# Reshaping a minibinder against methylglyoxal synthase

The target was methylglyoxal synthase from Reinekea thalattae, an enzyme that converts dihydroxyacetone phosphate to methylglyoxal.

Target sequence: MKGKRNIALVAHDNKKKDLVEWAMQKQPLFETIGIFATGTTGRLIEEALGRPVQKLLSGPLGGDQQIGAKIAEGEIDLLIFFWDPLEPQPHDPDIKALLRIAALYNIPVACNRASADFMIHSPLLHEGYEREAPDFSLYTERQVATLS

Starting 75-residue minibinder: HKSKEEIVEDFLKKHRKDRYKLFKKMKEAAENGEDEDANISPKEVVRSLEVLRLVEFLDNPDDPALKKFFKELNQ

Co-folded model of the target and the binder:
């Protein structure tokens, strides 16, 4: 059964304005989709769209970790993460881990405006698309058996 | 028998000190609400830090600390 879809909107400091502008431009396409966002980005998007946003911790307080867990639990279905590859990033390992979690749990990820445009215009967003979920029970069981 | 929280905390304290500090900050936010934008539960704190260990394990499945960690979680 398809439930309410949720999208996580994340941006580095120098990309927050771009993400907010994108969200304002595309809001009609995701009016029925719930929004998670970290810290200051969440406040900015809530103000710009006039809609509730589920605000998560800021990056330094563990927001990226929080998003990763929500992806793994099936609470976040889509990730838009505008980051700048030309800027040094103090959280690079956390960013890589988040993108790896998204890839591992098979959710769509957009790291730039072009990809986000393709994602939000897709009819799959609203048509009950059933993405393939990974099954890690074999890894956990194998690990225990190997150590016995 | 250790809870999942104890297993996660012990692992981070011993092997991932920077993430142990982060775990403590996330727990404070969940318990006190001092970050007015914080929306995190105590169970979510534990899960948030547990999930990253799975990604690390898939990257390095021969790491003895991660093997022990997941063995304890599966008890």
């Amino acid at each position: 059964m398809k439930g309410k879809r949720n999208i996580a909107l994340v941006a580095h400091d120098n990309k927050k304005k771009d993400l907010v502008e994108w969200a304002m431009q595309k809001q009609p396409l995701f009016e029925t989709i719930g929004i998670f966002a970290t810290g200051t980005t969440g406040r900015l998007i809530e103000e710009a769209l006039g809609r509730p946003v589920q605000k998560l911790l800021s990056g330094p307080l563990g927001g990226d970790q929080q998003i990763g867990a929500k992806i793994a639990e099936g609470e976040i279905d889509l990730l838009i993460f505008f980051w700048d590859p030309l800027e040094p990033q103090p959280h690079d390992p956390d960013i890589k881990a988040l993108l790896r979690i998204a890839a591992l749990y098979n959710i769509p990820v957009a790291c730039n405006r072009a990809s986000a445009d393709f994602m939000i215009h897709s009819p799959l967003l609203h048509e009950g698309y059933e993405r393939e979920a990974p099954d890690f029970s074999l890894y956990t069981e194998r690990q225990v058996a190997t150590l016995s | 028998h250790k809870s999942k929280e104890e297993i996660v905390e012990d692992f981070l304290k011993k092997h991932r000190k920077d993430r142990y500090k982060l775990f403590k900050k996330m727990k404070e936010a969940a318990e006190n609400g001092e970050d007015e934008d914080a929306n995190i539960s105590p169970k979510e704190v534990v899960r948030s830090l547990e999930v990253l260990r799975l990604v690390e394990f898939l990257d390095n499945p021969d790491d003895p600390a991660l093997k022990k960690f997941f063995k304890e979680l599966n008890q």

The site on the target ran from a loop bearing Leu57 and Leu61, across helices carrying Gln66, Lys70, Arg100 and Ile101, to the C-terminal helix. All structures and outcomes here were computed predictions, untested by experiment. Throughout, replaced residues are the binder's, and the partners they touched are the target's.

## Variant 1

Tyrosine went in place of Met26, and histidine in place of Ile40, Val51 and Asn74. Met26 and Ile40 had shared target Leu57, Val51 had met Ala72 and Ile101, and Asn74 had been peripheral. The set was predicted to make the binder bind worse. No reliable pose emerged; polar histidines may have suited the two hydrophobic positions poorly.

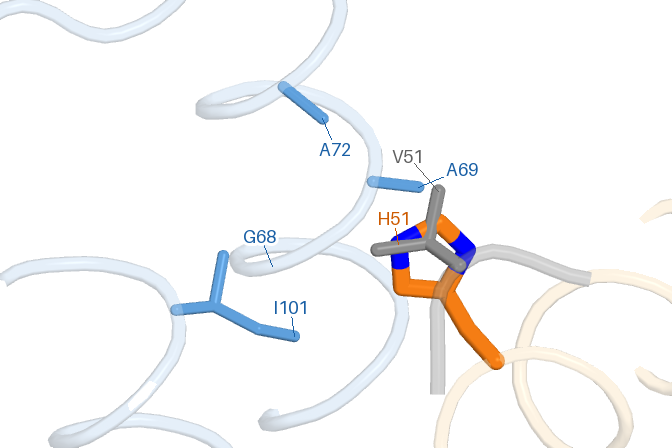
Histidine in place of Val51 near target Ala72 and Ile101, with the old side chain gray, the new orange and the target blue. Each close-up shows one of several predicted models, with close polar atoms joined by dashes; a bond that most other predictions lack is treated as absent in the text.

## Variant 2

Tryptophan went in place of Met26, which had rested against target Leu57 and Gly62. This likely made a looser binder than the parent. The complex could not be placed confidently, but a rigid indole may have been too bulky where flexible methionine fitted.

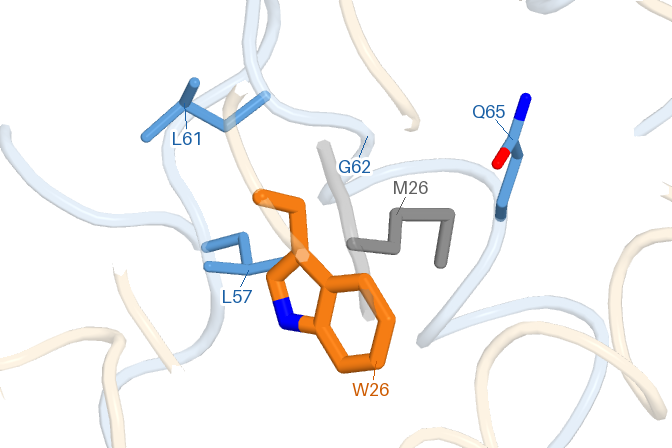
Tryptophan in place of Met26 near target Leu57, Leu61 and Gly62.

## Variant 3

This variant had alanine in place of Leu22, valine of Phe57, serine of Asp59 and isoleucine of Phe70. Leu22 had covered target Leu61 and Gly62, Asp59 had paired with Arg100, and both phenylalanines had lain by Gln143. It probably bound worse, by prediction. Its pose was uncertain, though shorter side chains and a missing charge plausibly cost contact.

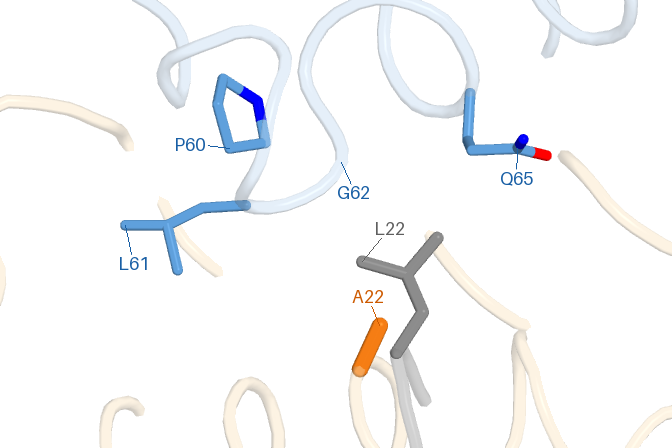
Alanine in place of Leu22, laid onto the parent's pose near target Leu61 and Gly62.

## Variant 4

Glycine went in place of Ser48, phenylalanine of Leu49, leucine of Val55 and isoleucine of Lys67. The first two had adjoined target Gln65, Val55 had touched Arg100 and Ile101, and Lys67 had met Leu147. Predicted binding got far better, and this became the parent.

Leu55 additionally reached Ala97 and Leu104, Phe49 settled against Gln65, Gly48 only grazed the surface, and Ile67 kept Leu147. Leucine's extra reach may have filled the hydrophobic patch while glycine gave the helix room, although this variant could not separate their contributions.

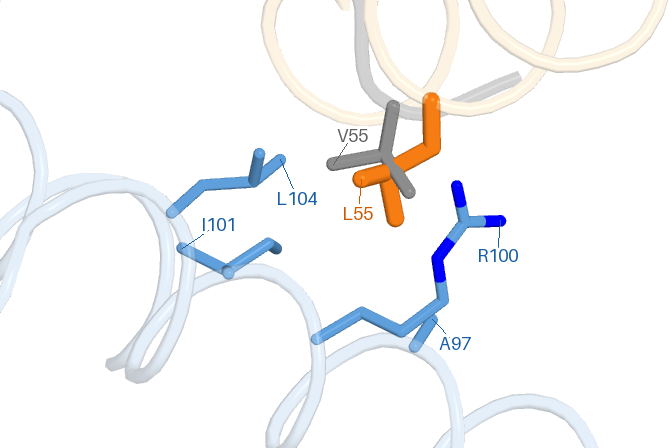
Leucine in place of Val55 near target Ala97, Arg100, Ile101 and Leu104.

## Variant 5

Glutamate went in place of Leu22, tyrosine of Asn39, glycine of Glu44 and phenylalanine of Leu55. The leucines had covered the target's Leu61 and Ile101 patches, while the Asn39 backbone and Glu44 had hydrogen-bonded to Gln66. The set was predicted to strongly disfavor complex formation. No dependable pose remained, perhaps because polar and hydrophobic anchors were disturbed together.

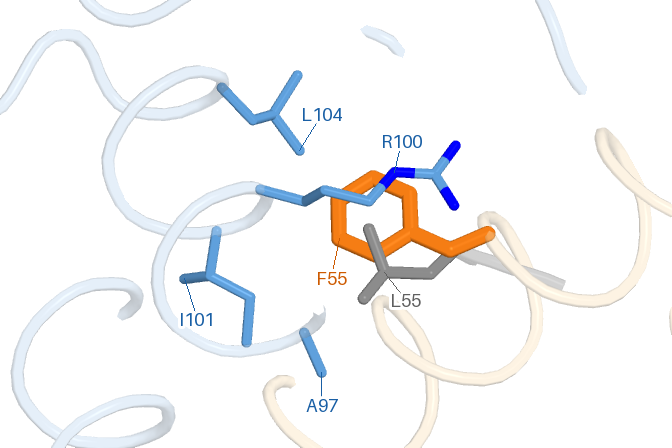
Phenylalanine in place of Leu55 near target Arg100 and Ile101.

## Variant 6

Here glutamate stood in place of Asp37, valine of Ile40, glutamine of Arg47 and isoleucine of Phe49. Their partners had included target Lys55, Leu57, Glu73 and Gln65, respectively. The computed result was a large setback. The geometry was unresolved, but losing the Arg47 salt bridge and shrinking two hydrophobic residues could have contributed.

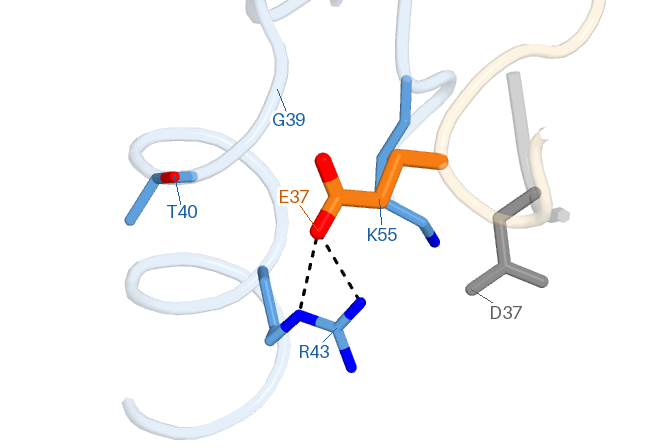
Glutamate in place of Asp37 near target Arg43 and Lys55.

## Variant 7

Tyrosine went in place of Asp35, serine of Gly48, valine of Leu55 and arginine of Ile67. These had lain by target Leu57, Gln65, the Ile101 patch and Leu147, respectively. Together they made the binder bind worse in the prediction. Tyr35 added Leu61 and Arg67 hydrogen-bonded to the Gln143 backbone, but Val55 retained only Arg100, a loss that may have outweighed those gains.

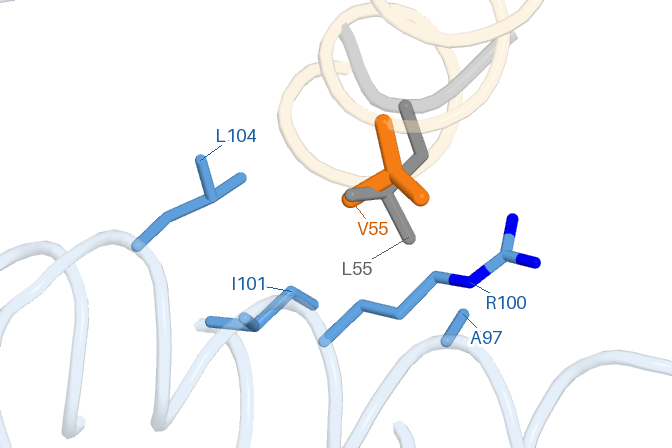
Valine in place of Leu55 near target Ala97, Arg100 and Ile101.

## Variant 8

This variant carried isoleucine in place of Leu22, tryptophan of Arg47, valine of Gly48 and aspartate of Leu52. Leu22 had touched target Leu61, Arg47 had paired with Glu73, and the others had brushed Gln65. The expected result was a far looser binder. No trustworthy pose formed; crowding along the helix, a lost salt bridge or a partly buried carboxylate might explain it.

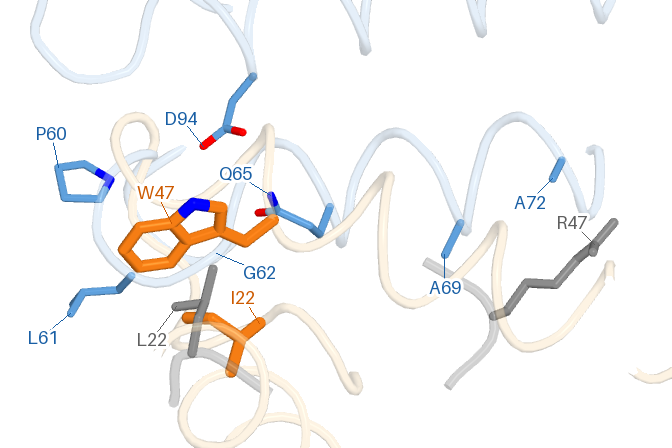
Tryptophan in place of Arg47 and isoleucine in place of Leu22, laid onto the parent's pose near target Leu61, Ala69 and Ala72.

## Variant 9

Serine went in place of Asn39, a loop residue whose backbone had hydrogen-bonded to target Lys55 and Gln66. As modelled, the variant probably bound better, and it became the parent. Ser39 kept only the Gln66 bond, while binder Glu34 gained Leu57 and a few other contacts lapsed. The contacts did not explain the gain.

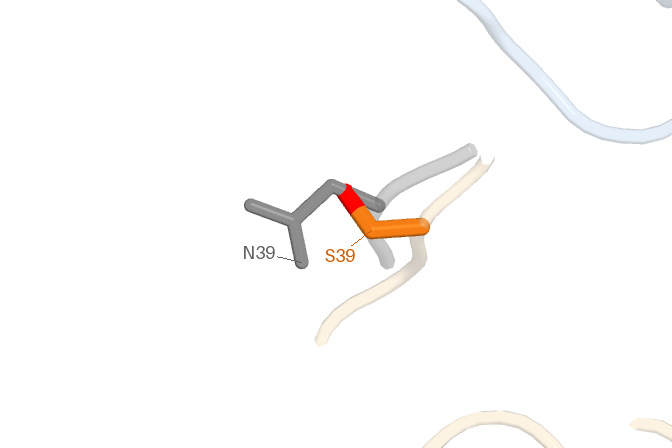
Serine in place of Asn39, with no target residue close enough to draw.

## Variant 10

Tyrosine went in place of Glu34, arginine of Ile40, glutamine of Leu54 and leucine of Asp59. The first two had touched target Leu57, Leu54 had met Leu104 and Phe136, and Asp59 had paired with Arg100. Predicted binding got far worse. The pose was undetermined, but polar groups facing hydrophobic patches and leucine facing a charge seemed poor matches.

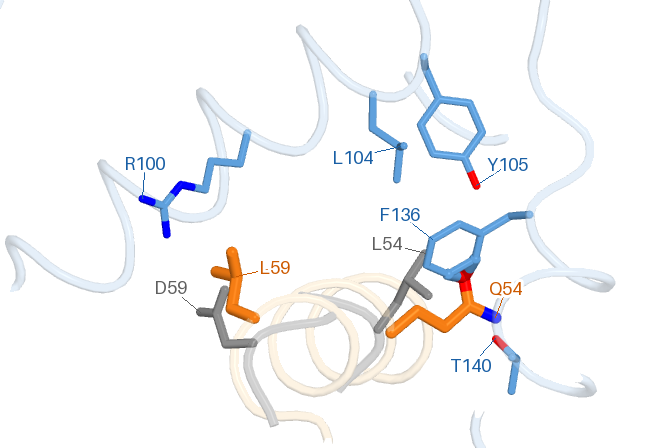
Glutamine in place of Leu54 and leucine in place of Asp59 near target Arg100, Leu104 and Phe136.

## Variant 11

The sole replacement was valine in place of Leu55, which had spanned target Ala97, Arg100 and Ile101. It was predicted to disfavor complex formation. Valine held only Arg100, suggesting that leucine's extra carbon was needed to reach the hydrophobic surface.

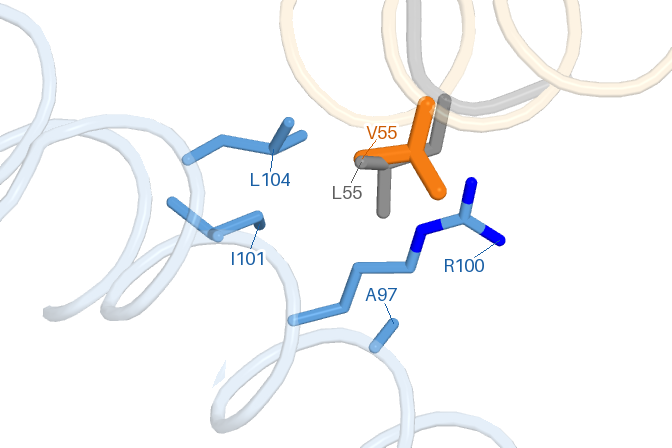
Valine in place of Leu55 near target Ala97, Arg100, Ile101 and Leu104.

## Variant 12

Isoleucine went in place of Ala29, asparagine of Val51, methionine of Arg53 and isoleucine of Leu58. Val51 had touched target Ile101, Leu58 had met Leu104 and Tyr139, and the others had lacked lasting contacts. The computed result was an improvement, and this became the parent.

Ile29 reached Leu57 and Leu61, while Asn51 hydrogen-bonded to the Gly68 backbone without giving up Ile101. Either might have helped, though neither was tested alone. Ile58 kept the same partners, and Met53 still had none.

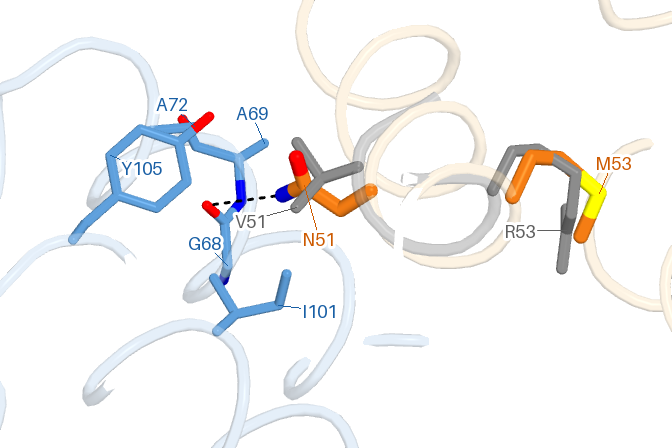
Asparagine in place of Val51 and methionine in place of Arg53, with target Gly68 and Ile101.

## Variant 13

Lysine went in place of Asp18, which had made no persistent contact from the second helix. The binder was predicted to bind about as before, and the parent was kept. Lysine also found no partner, presumably why reversing the charge mattered little.

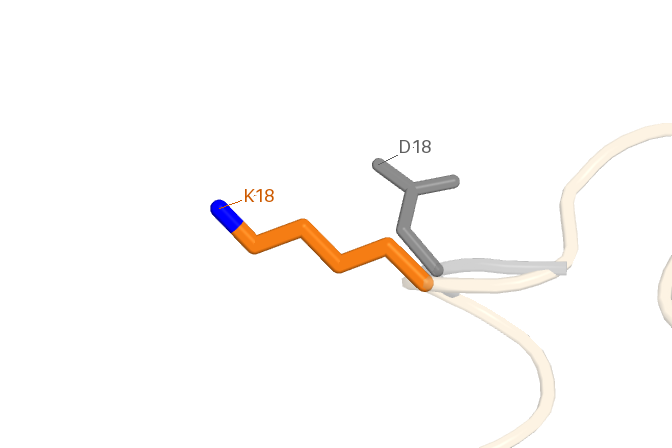
Lysine in place of Asp18, with no target residue close enough to draw.

## Variant 14

Arginine went in place of Lys25, tyrosine of both Phe49 and Leu55, and tryptophan of Phe57. These had adjoined target Leu61, Gln65, the Ile101 patch and Gln143, respectively. The prediction was a looser binder than the parent. Arg25 only skimmed Leu61, Tyr55 lost Ala97, and binder Ala38 left Leu56 and Leu57, suggesting that the added bulk disturbed the fit.

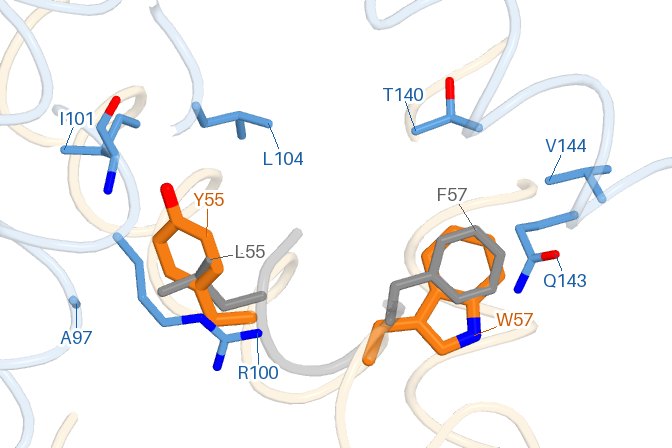
Tyrosine in place of Leu55 and tryptophan in place of Phe57 near target Ile101, Thr140 and Gln143.

## Variant 15

Threonine went in place of Glu44, which had hydrogen-bonded to target Gln66 and formed a salt bridge with Lys70, close to the like-charged Glu75. As modelled, the variant probably bound far worse. Threonine made only glancing contacts, and binder Arg47 also lost its bridge to Glu73. Glutamate's length and charge apparently supported this whole polar network.

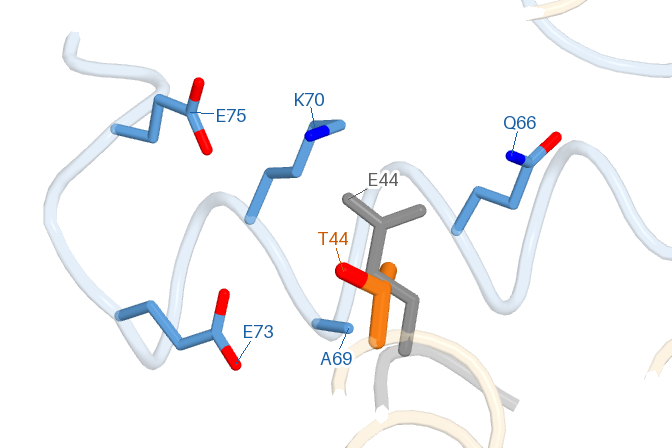
Threonine in place of Glu44 near target Gln66, Lys70 and Glu73.

## Variant 16

Valine went in place of Leu22, glutamine of Arg47, tyrosine of Ile67 and proline of Phe70. Their partners had included target Leu61, Glu73, Leu147 and Thr140, respectively. Predicted binding fell steeply. Val22 scarcely reached the loop, Gln47 kept its neighbors but not the salt bridge, and Tyr67 shifted to Gln143. Pro70 lost contact and may also have distorted the fourth helix.

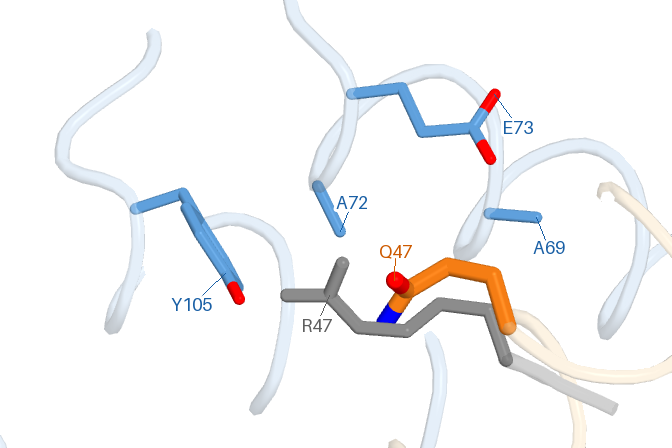
Glutamine in place of Arg47 near target Ala69, Ala72 and Glu73.

## Variant 17

Glycine went in place of Ala38, serine of Gly48, arginine of Met53 and valine of Leu55. Ala38 had lain along target Lys55 to Leu57, Gly48 had grazed Gln65, Met53 had been free, and Leu55 had covered the Ile101 patch. The set was predicted to strongly disfavor complex formation. No convincing pose emerged; valine had already been unfavorable alone, and glycine may have loosened the binder's loop.

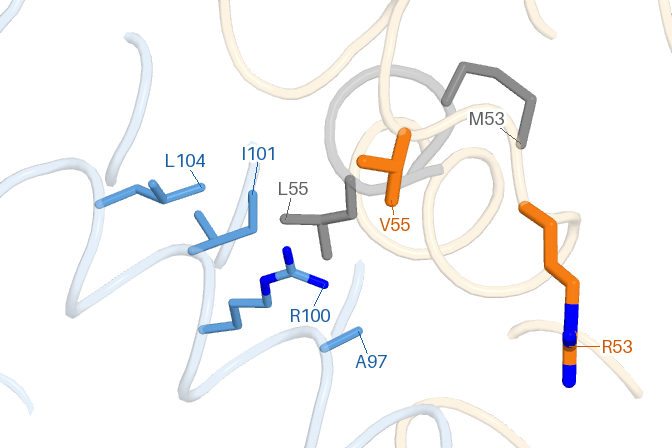
Valine in place of Leu55 and arginine in place of Met53, laid onto the parent's pose with target Arg100 and Ile101.

## What the target wanted

The best design was variant 12, which also carried the replacements of variants 4 and 9. It had a confidently modelled interface and was predicted to bind far better than the start.

Final sequence: HKSKEEIVEDFLKKHRKDRYKLFKKMKEIAENGEDEDASISPKEVVRGFENLMLLEFIDNPDDPALIKFFKELNQ

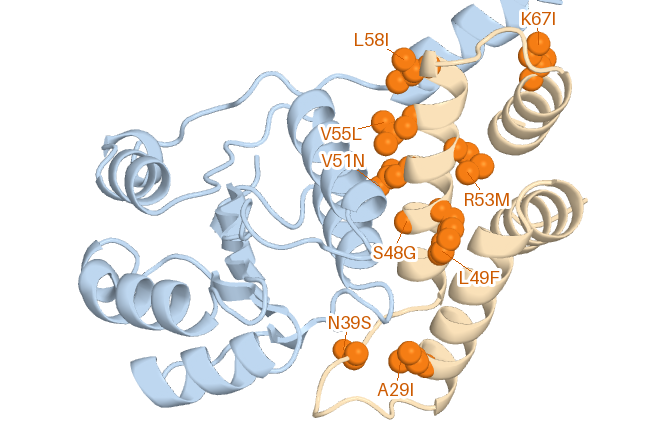
The final complex, target pale blue and binder pale orange, with side chains that differ from the start as orange spheres.

The predictions most clearly favored binder Glu44 against target Gln66 and Lys70, Leu55 against Ala97, Arg100 and Ile101, serine over asparagine at 39, and methionine over tryptophan at 26. Less directly, grouped replacements favored aliphatic side chains at binder positions 22, 29 and 40 around the target's leucine loop, and at 54 and 58 toward Phe136 and Tyr139. They also favored glycine at 48, asparagine at 51, and Arg47 and Asp59 opposite target Glu73 and Arg100.

The predictions argued against shortening Glu44 or Leu55. Variants with aromatics at 55, broken salt bridges or charges on the hydrophobic patches also fared poorly, though those aromatics and charges always came with other replacements.